Variants of a minibinder against a bacterial DUF4174 domain-containing protein

The target is a DUF4174 domain-containing protein from bacteria.

Target sequence: MKYLILIILFSNAMWSQNLESHQWKDRILVVNADEKNRERAESQYLLLNKEQQKLIDRKIVLYKCIADTCMFYDWKNTPKMFKTDTTKQGFSIVLIGLDGGEKYKSNTVEKPDVFLNLIDTMPMRRQELRNRK

Starting binder sequence: EKIIEKLKPYAEIVAKKEGDKYVVDLKLKAEKKYEKRIDKIFDFLFDLKEKNPEVKPGGPTDFPYGPFAKKKEVETKFSGISEKDVKKLLSL

Structure prediction before any mutation:
């Protein structure tokens, strides 16, 4: 019983630590969907997956979380699966900037260009381009 | 307590001394016409951060510009900046 409580608390801390580990390294797209919206999450993934090179170029990684299971994609390595205790209903996609702040949120599937064009206006993106990545 | 201020058409810069270093607050206009001026400011600040471990951002640094900006003004902060580098920043 004690160890089950510690495991649950440790899992929440590890999710927070995972997101914080991206600060100043990656921009993050987070797809959250309940089971009813699994098809929307998979559609969003397929759109993003077609643009891997553009995502890599802008340091964008993806967390696709459907019900209690997340998949992590850096477009370079084998995707990694992990469990979460997320209980959100519906569908959302959120962009988190290099500084760790939320920059965009939508409750509908979005074309990848929405994120790419928004990022291209950012001072940190323009500096990345000047410094050749 | 020492405070240094500069008002530019595209930026309000306030540096306040904390110990031997300064905390610099920046209020920036997120308008397309100012993007080159704002780029110079951020290029300088990010170069300082890379070269000086005591220089730390304390606010947003990755934000949309122009028609995609949610706000016309963005407030951000950098700490750990030397007086020499504050003067350089204000001259940009």
């Amino acid at each position: 019983m004690k160890y089950l409580i510690l495991i649950i608390l440790f899992s929440n801390a590890m999710w927070s630590q995972n997101l914080e580990s991206h600060q100043w390294k990656d921009r993050i797209l987070v797809v959250n969907a309940d089971e009813k919206n699994r098809e929307r999450a998979e559609s969003q993934y397929l759109l993003l997956n077609k643009e891997q090179q553009k995502l890599i170029d802008r340091k964008i990684v993806l967390y696709k979380c459907i019900a209690d299971t997340c998949m992590f994609y850096d477009w370079k390595n084998t995707p990694k699966m992990f469990k979460t205790d997320t209980t959100k209903q519906g569908f959302s996609i959120v962009l988190i900037g290099l500084d760790g702040g939320e920059k965009y949120k939508s409750n509908t599937v979005e074309k990848p260009d929405v994120f790419l064009n928004l990022i291209d206006t950012m001072p940190m993106r323009r500096q990345e381009l000047r410094n050749r990545k | 307590e020492k405070i240094i201020e500069k008002l530019k058409p595209y930026a309000e810069i306030v540096a306040k001394k904390e110990g031997d270093k300064y905390v610099v607050d920046l209020k920036l206009k997120a308008e397309k016409k100012y993007e080159k001026r704002i780029d110079k400011i951020f290029d300088f600040l990010f170069d300082l951060k890379e070269k000086n471990p005591e220089v730390k951002p304390g606010g947003p640094t990755d934000f949309p510009y122009g028609p995609f900006a949610k706000k016309k003004e963005v407030e951000t902060k950098f700490s750990g900046i030397s007086e020499k580098d504050v003067k350089k920043l204000l001259s940009l």

Every structure and binding outcome here is a computed prediction, and none is measured in an experiment.

Q: What happens when the starting binder takes the mutation D62L?

A: This variant is expected to reduce affinity. In the starting design, binder D62 sits in a loop and forms a salt bridge with target R27. It also hydrogen bonds to the backbone of target L98 and lies against target G97, L98, D99, M122 and M124, while its own backbone hydrogen bonds to target D99 and K103.

With leucine, the binder cannot be placed reliably on the target, so its new contacts are unknown. Leucine has roughly the shape of aspartate but no charge, and losing the pairing with R27 is a likely cause. The starting design remains the current lead.

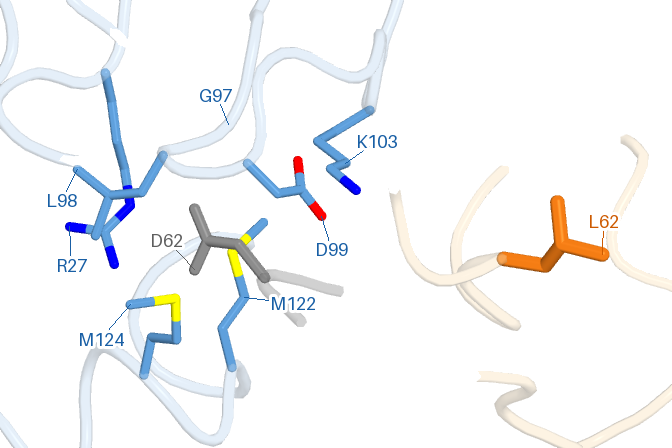
Binder mutation D62L is overlaid on the earlier design's pose, with the old side chain in gray, the new one in orange and target residues, including R27, L98 and D99, in blue. The close-ups each come from a single predicted structure, whose polar contacts are dashed; some don't hold up in repeat predictions, and the text doesn't count them.

Q: How does a positive charge fare at the same position, in D62K?

A: Predicted affinity falls here too, and the current lead is unchanged. There is again no trustworthy pose to inspect. Lysine might seem a partner for the acidic target D99, but the hydrogen bond to that residue comes from the binder's backbone. The aspartate side chain pairs with target R27, which would probably repel a lysine.

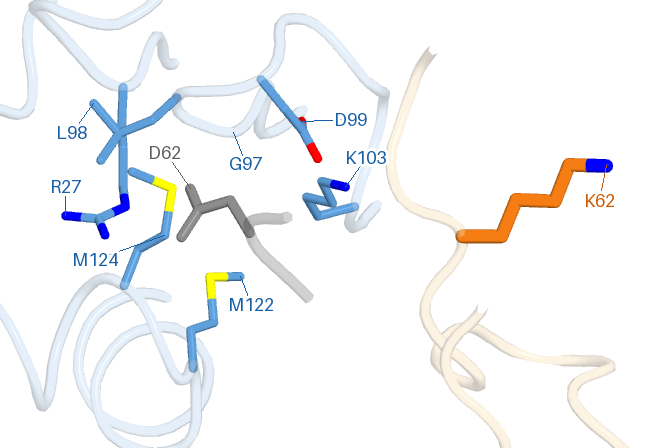
Binder mutation D62K is laid onto the earlier pose beside target R27, D99 and K103.

Q: What does Y65L do, a little further along the binder loop?

A: It is expected to enhance affinity, and this variant becomes the current lead. Tyrosine and leucine both make a backbone hydrogen bond to target T121, so the visible differences lie elsewhere. Binder I38 now touches target P123, and binder F68 adds contacts with target N117 and L118. The smaller leucine may let the nonpolar side chains around it settle closer to the target.

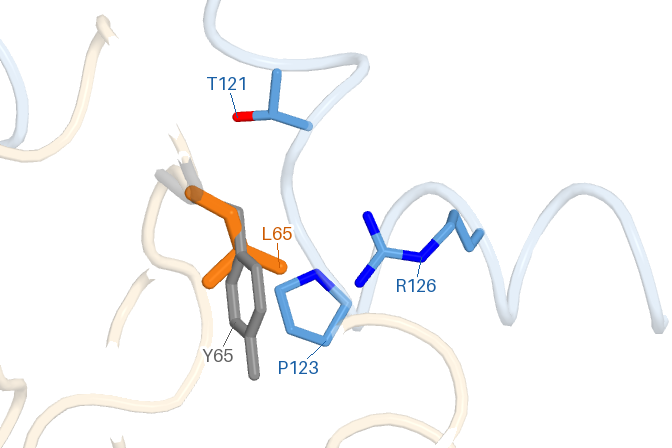
Binder mutation Y65L is shown with target T121, P123 and R126.

Q: With L65 in place, what is the effect of F42M in the binder's first helix?

A: A large gain in affinity is predicted, so F42M joins Y65L in the current lead. Before the mutation, binder F42 only grazes target P123, whereas methionine packs against it. A flexible, unbranched side chain can plausibly fit the proline ring better than a rigid aromatic one does.

The contacts of the surrounding helix shift as well. Binder D39 reaches target P123, and binder D43 and F46 meet target Q127, while packing is lost between binder I38 and target P123 and between binder D39 and target R130. Some of the benefit may therefore come from how the whole helix sits.

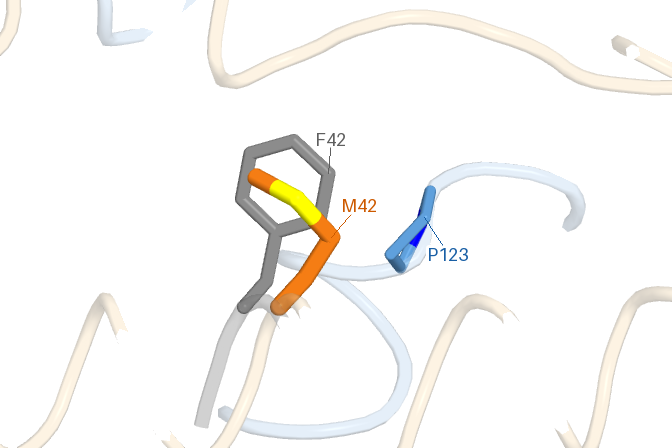
Binder mutation F42M is shown next to target P123.

Q: What follows from putting proline in the binder loop with D62P?

A: The variant is expected to reduce affinity sharply and is set aside. In the current lead, binder D62 still has its salt bridge to target R27 and its hydrogen bonds to target L98, D99 and K103. The proline variant yields no dependable pose. Proline removes the carboxylate, lacks a backbone amide hydrogen and restricts the shape of the loop, any of which could disrupt this network.

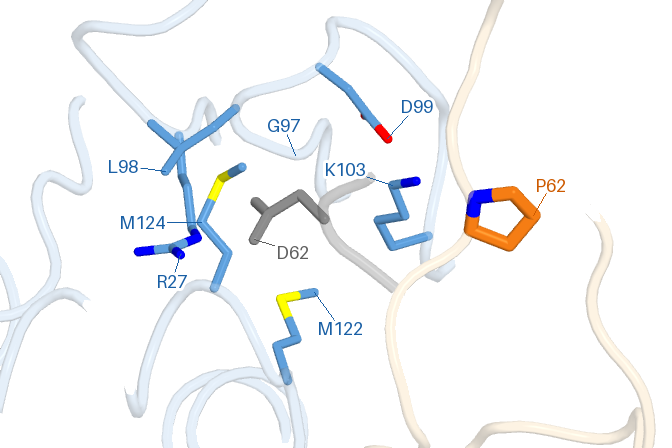
Binder mutation D62P is superimposed on the earlier pose among target R27, L98, D99 and K103.

Q: And what of an aromatic ring there, with D62F?

A: Predicted affinity drops far below that of the current lead, which keeps D62. The placement of this variant is also uncertain. Target L98, M122 and M124 offer nonpolar surface nearby, but a phenyl ring cannot replace the salt bridge to target R27 and may be too bulky. Leucine, lysine, proline and phenylalanine all lack the negative charge, which is the simplest shared explanation.

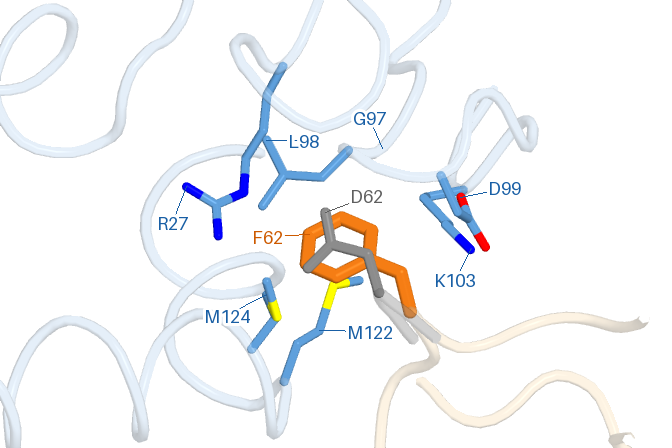
Binder mutation D62F is shown with target residues including R27, L98, M122 and M124.

Q: How does E35Y, in the binder's first helix, compare with the current lead?

A: E35Y is expected to enhance affinity and is carried forward with Y65L and F42M. Binder E35 lies against target R126 and forms a salt bridge with it. Tyrosine keeps the packing and gives up the charge pair. An aromatic ring can rest favorably against the flat, charged end of arginine, which may be worth more here than a salt bridge that competes with water.

Elsewhere, binder D39 loses its contact with target P123, and binder K70 loses both a hydrogen bond to the backbone of target E102 and a contact with target K103. The predicted gain comes despite these losses, so the contacts explain it only in part.

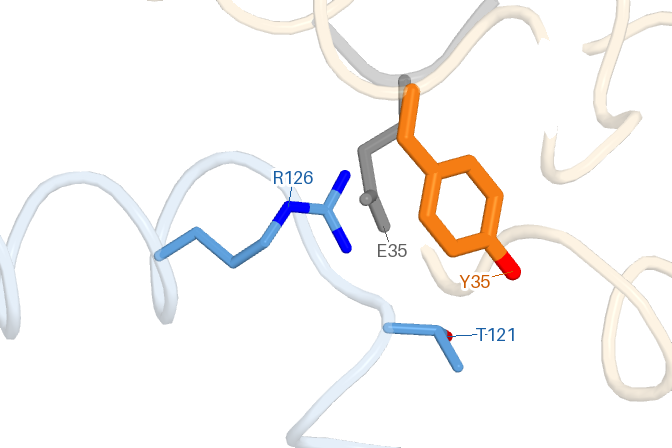
Binder mutation E35Y is shown with target T121 and R126.

Q: What does the binder loop mutation P60Y do?

A: It is expected to reduce affinity greatly, so P60 stays. Both proline and tyrosine make only marginal contact with target D99 and K103, and the contacts do not account for the result. One possibility is that the rigid proline shapes the loop that presents binder T61 and D62 to the target.

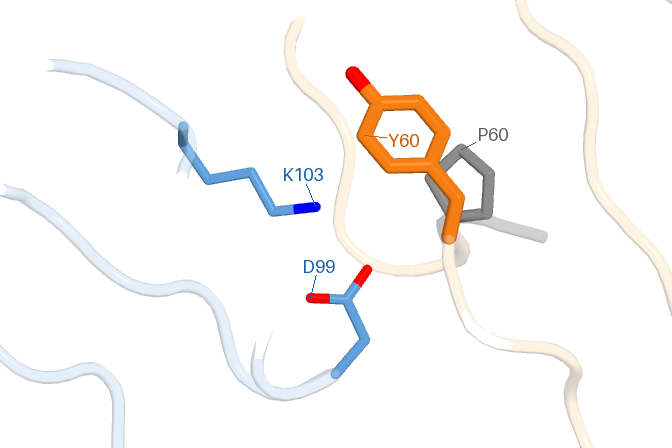
Binder mutation P60Y is shown near target D99 and K103.

Q: D39E lengthens an acidic side chain in the binder's first helix by one carbon. What is the result?

A: The result is a large predicted loss of affinity, and the mutation is not kept. Binder D39 packs against target R126 and R130 and forms salt bridges with both. Glutamate retains the salt bridges but packs only against R126, and binder Y35 loses its own contact with that arginine. Length appears to matter as well as charge, perhaps because the longer side chain holds the arginines in a less favorable arrangement.

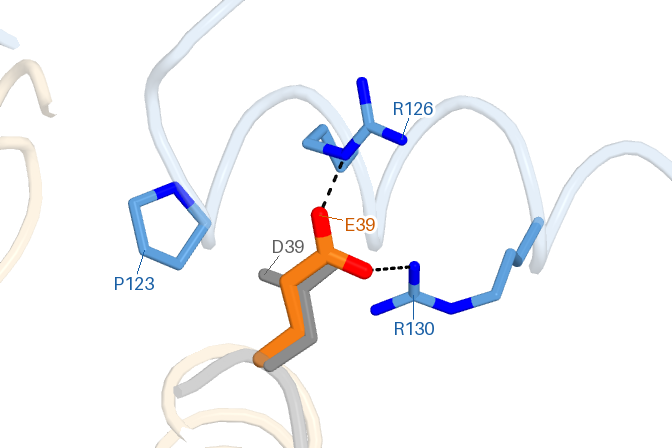
Binder mutation D39E is shown with target P123, R126 and R130.

Q: What happens at the neighboring binder position with I38S?

A: Affinity is expected to fall steeply, and the current lead keeps I38. The isoleucine scarcely reaches target P123, yet with serine the complex has no reliable pose. So small a contact is unlikely to explain the change. Isoleucine may instead support the binder's own fold, a role that a small polar residue would fill poorly.

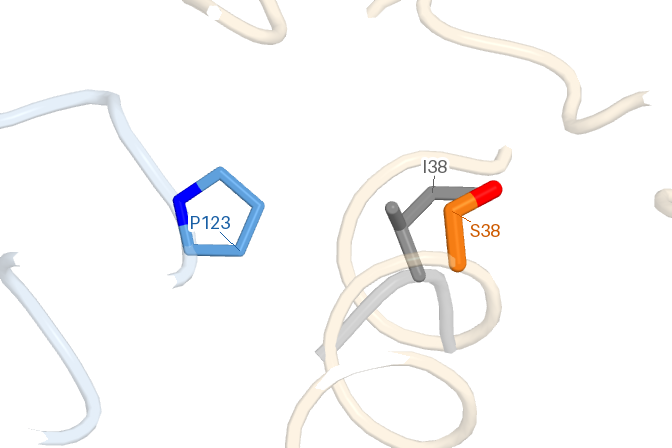
Binder mutation I38S is shown beside target P123.

Q: How does the binder respond to L65K?

A: This mutation is expected to reduce affinity by a wide margin, so L65 is retained. In the current lead, binder L65 makes its backbone hydrogen bond to target T121 and also rests against target P123. Lysine keeps that bond, adds another to the backbone of T121 and packs against T121, but it leaves P123. Binder Y35 also comes away from target R126. The added hydrogen bond seems not to repay the lost packing, and a positive charge near R126 may carry a further cost.

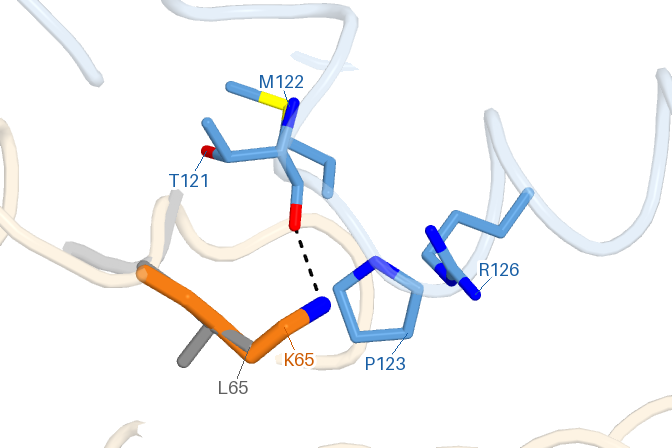
Binder mutation L65K is shown with target T121, M122, P123 and R126.

Q: What comes of removing a charge from the binder's first helix with D43N?

A: Predicted affinity is about the same, and the current lead stays as it is. Binder D43 touches target Q127 and forms a salt bridge with target R130. Asparagine keeps the Q127 contact without the salt bridge, while binder D39 gains a contact with target P123. This charge pair appears dispensable, possibly because D39 also pairs with R130.

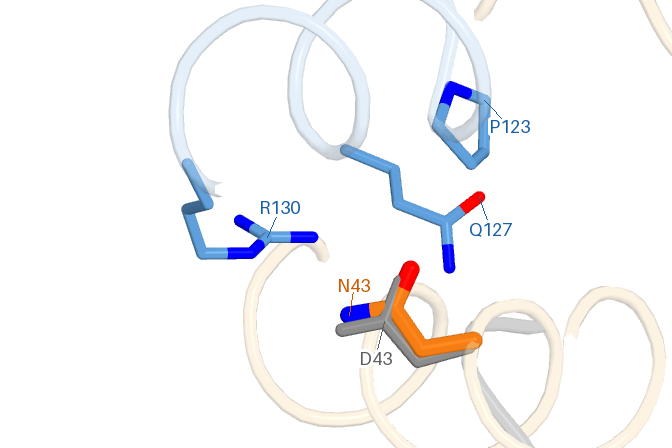
Binder mutation D43N is shown with target P123, Q127 and R130.

Q: What is the effect of F68N in the binder loop?

A: F68N is expected to reduce affinity and is dropped. Binder F68 covers N117, L118 and T121 on a target helix, whereas asparagine only brushes L118. Binder D43 gains a backbone hydrogen bond to target Q127, binder P64 replaces D62 against target M122, and binder Y35 loses target R126. The likeliest reading is that a small polar side chain leaves the patch on the target helix uncovered.

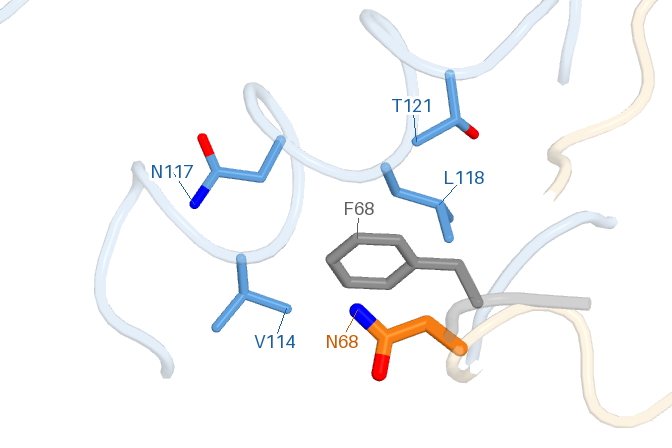
Binder mutation F68N is shown with target V114, N117, L118 and T121.

Q: How does proline fare at binder position 65, in L65P?

A: Much weaker binding is predicted, which leaves the current lead in place. No reliable pose shows what becomes of leucine's contacts with target T121 and P123. Tyrosine, leucine and lysine all hydrogen bond to T121 through the backbone at this position, and proline could break that bond by removing the amide hydrogen or bending the loop.

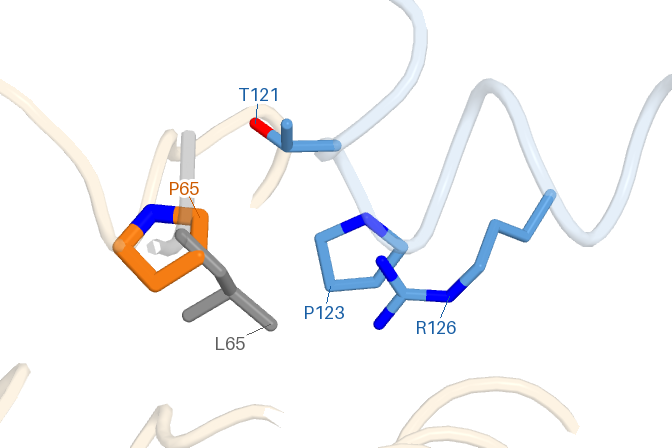
Binder mutation L65P is shown with target T121, P123 and R126.

Q: What does a long, charged side chain do at binder position 68, in F68K?

A: It lowers predicted affinity and is not adopted. Like asparagine, lysine gives up the packing against target N117, L118 and T121 and makes only glancing contact with L118. Binder P64 picks up target K103 and M122, while binder D62 loses M122 and binder Y35 loses target R126. Length alone does not seem to substitute for a broad nonpolar face.

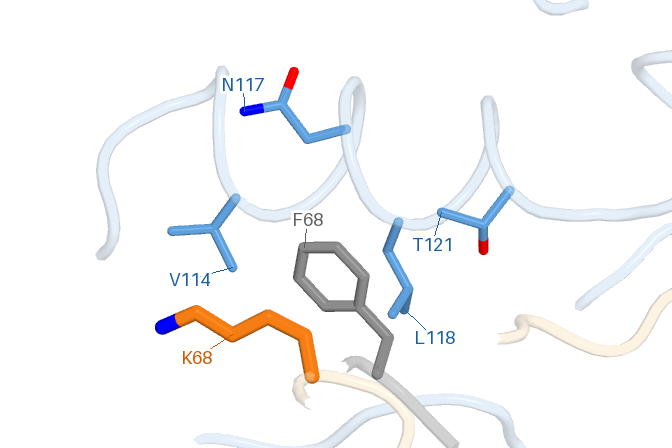
Binder mutation F68K is shown beside target V114, N117, L118 and T121.

Q: And how does F68W compare at that position?

A: It is expected to leave affinity essentially unchanged, so the current lead keeps F68. Tryptophan lies against target N117, L118 and T121 just as phenylalanine does. Taken with the asparagine and lysine variants, this suggests that the patch suits an aromatic ring and gains nothing from a larger one.

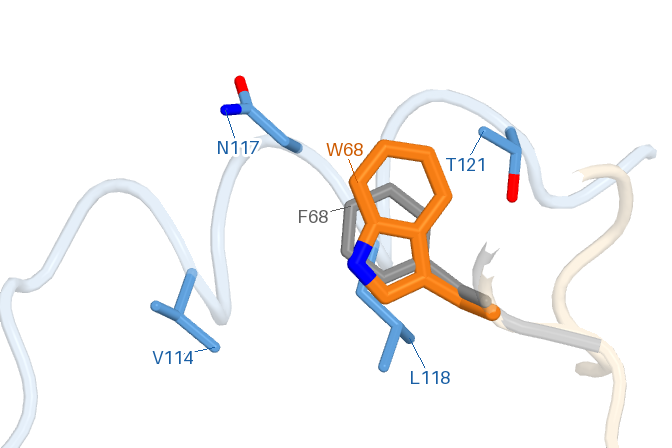
Binder mutation F68W is shown with target V114, N117, L118 and T121.

The best design overall carries E35Y, F42M and Y65L. Its predicted affinity is far better than that of the starting binder, and its interface is modelled with confidence.

Final binder sequence: EKIIEKLKPYAEIVAKKEGDKYVVDLKLKAEKKYYKRIDKIMDFLFDLKEKNPEVKPGGPTDFPLGPFAKKKEVETKFSGISEKDVKKLLSL

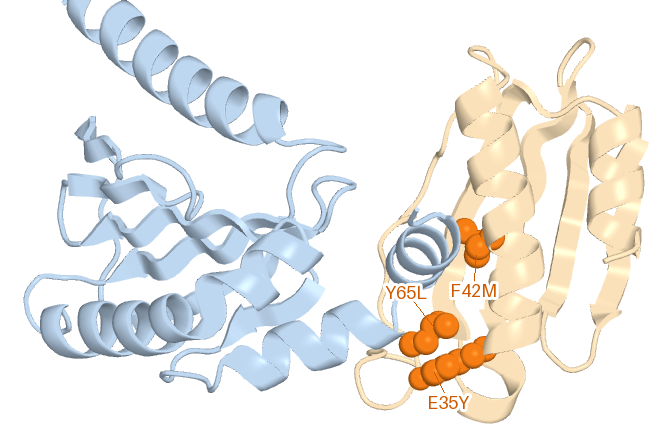
The whole final complex is shown with the target in pale blue, the binder in pale orange and the side chains changed by E35Y, F42M and Y65L as orange spheres.

Against this target, the predictions favor a binder that engages through both a loop and a helix. In the loop, they favor aspartate at binder position 62, paired with target R27 amid hydrogen bonds to target L98, D99 and K103. Leucine is the preferred residue of those tried at position 65, where it touches target P123 and its backbone bonds to target T121. Position 68 suits phenylalanine or tryptophan over target N117, L118 and T121.

In the binder helix, the predictions favor tyrosine at position 35 against target R126, a short acidic side chain at 39 for target R126 and R130, and flexible, nonpolar methionine at 42 against target P123. Position 43 accepts aspartate or asparagine. Binder F46 and F63 also meet target P123, and binder K49 and P57 meet target W24, though no variant tests them.

The predictions disfavor nonpolar or positive replacements for binder D62, lysine or proline at 65, asparagine or lysine at 68, and the longer glutamate at 39. They also favor keeping binder I38 and P60, which hardly touch the target but may hold the helix and loop in shape.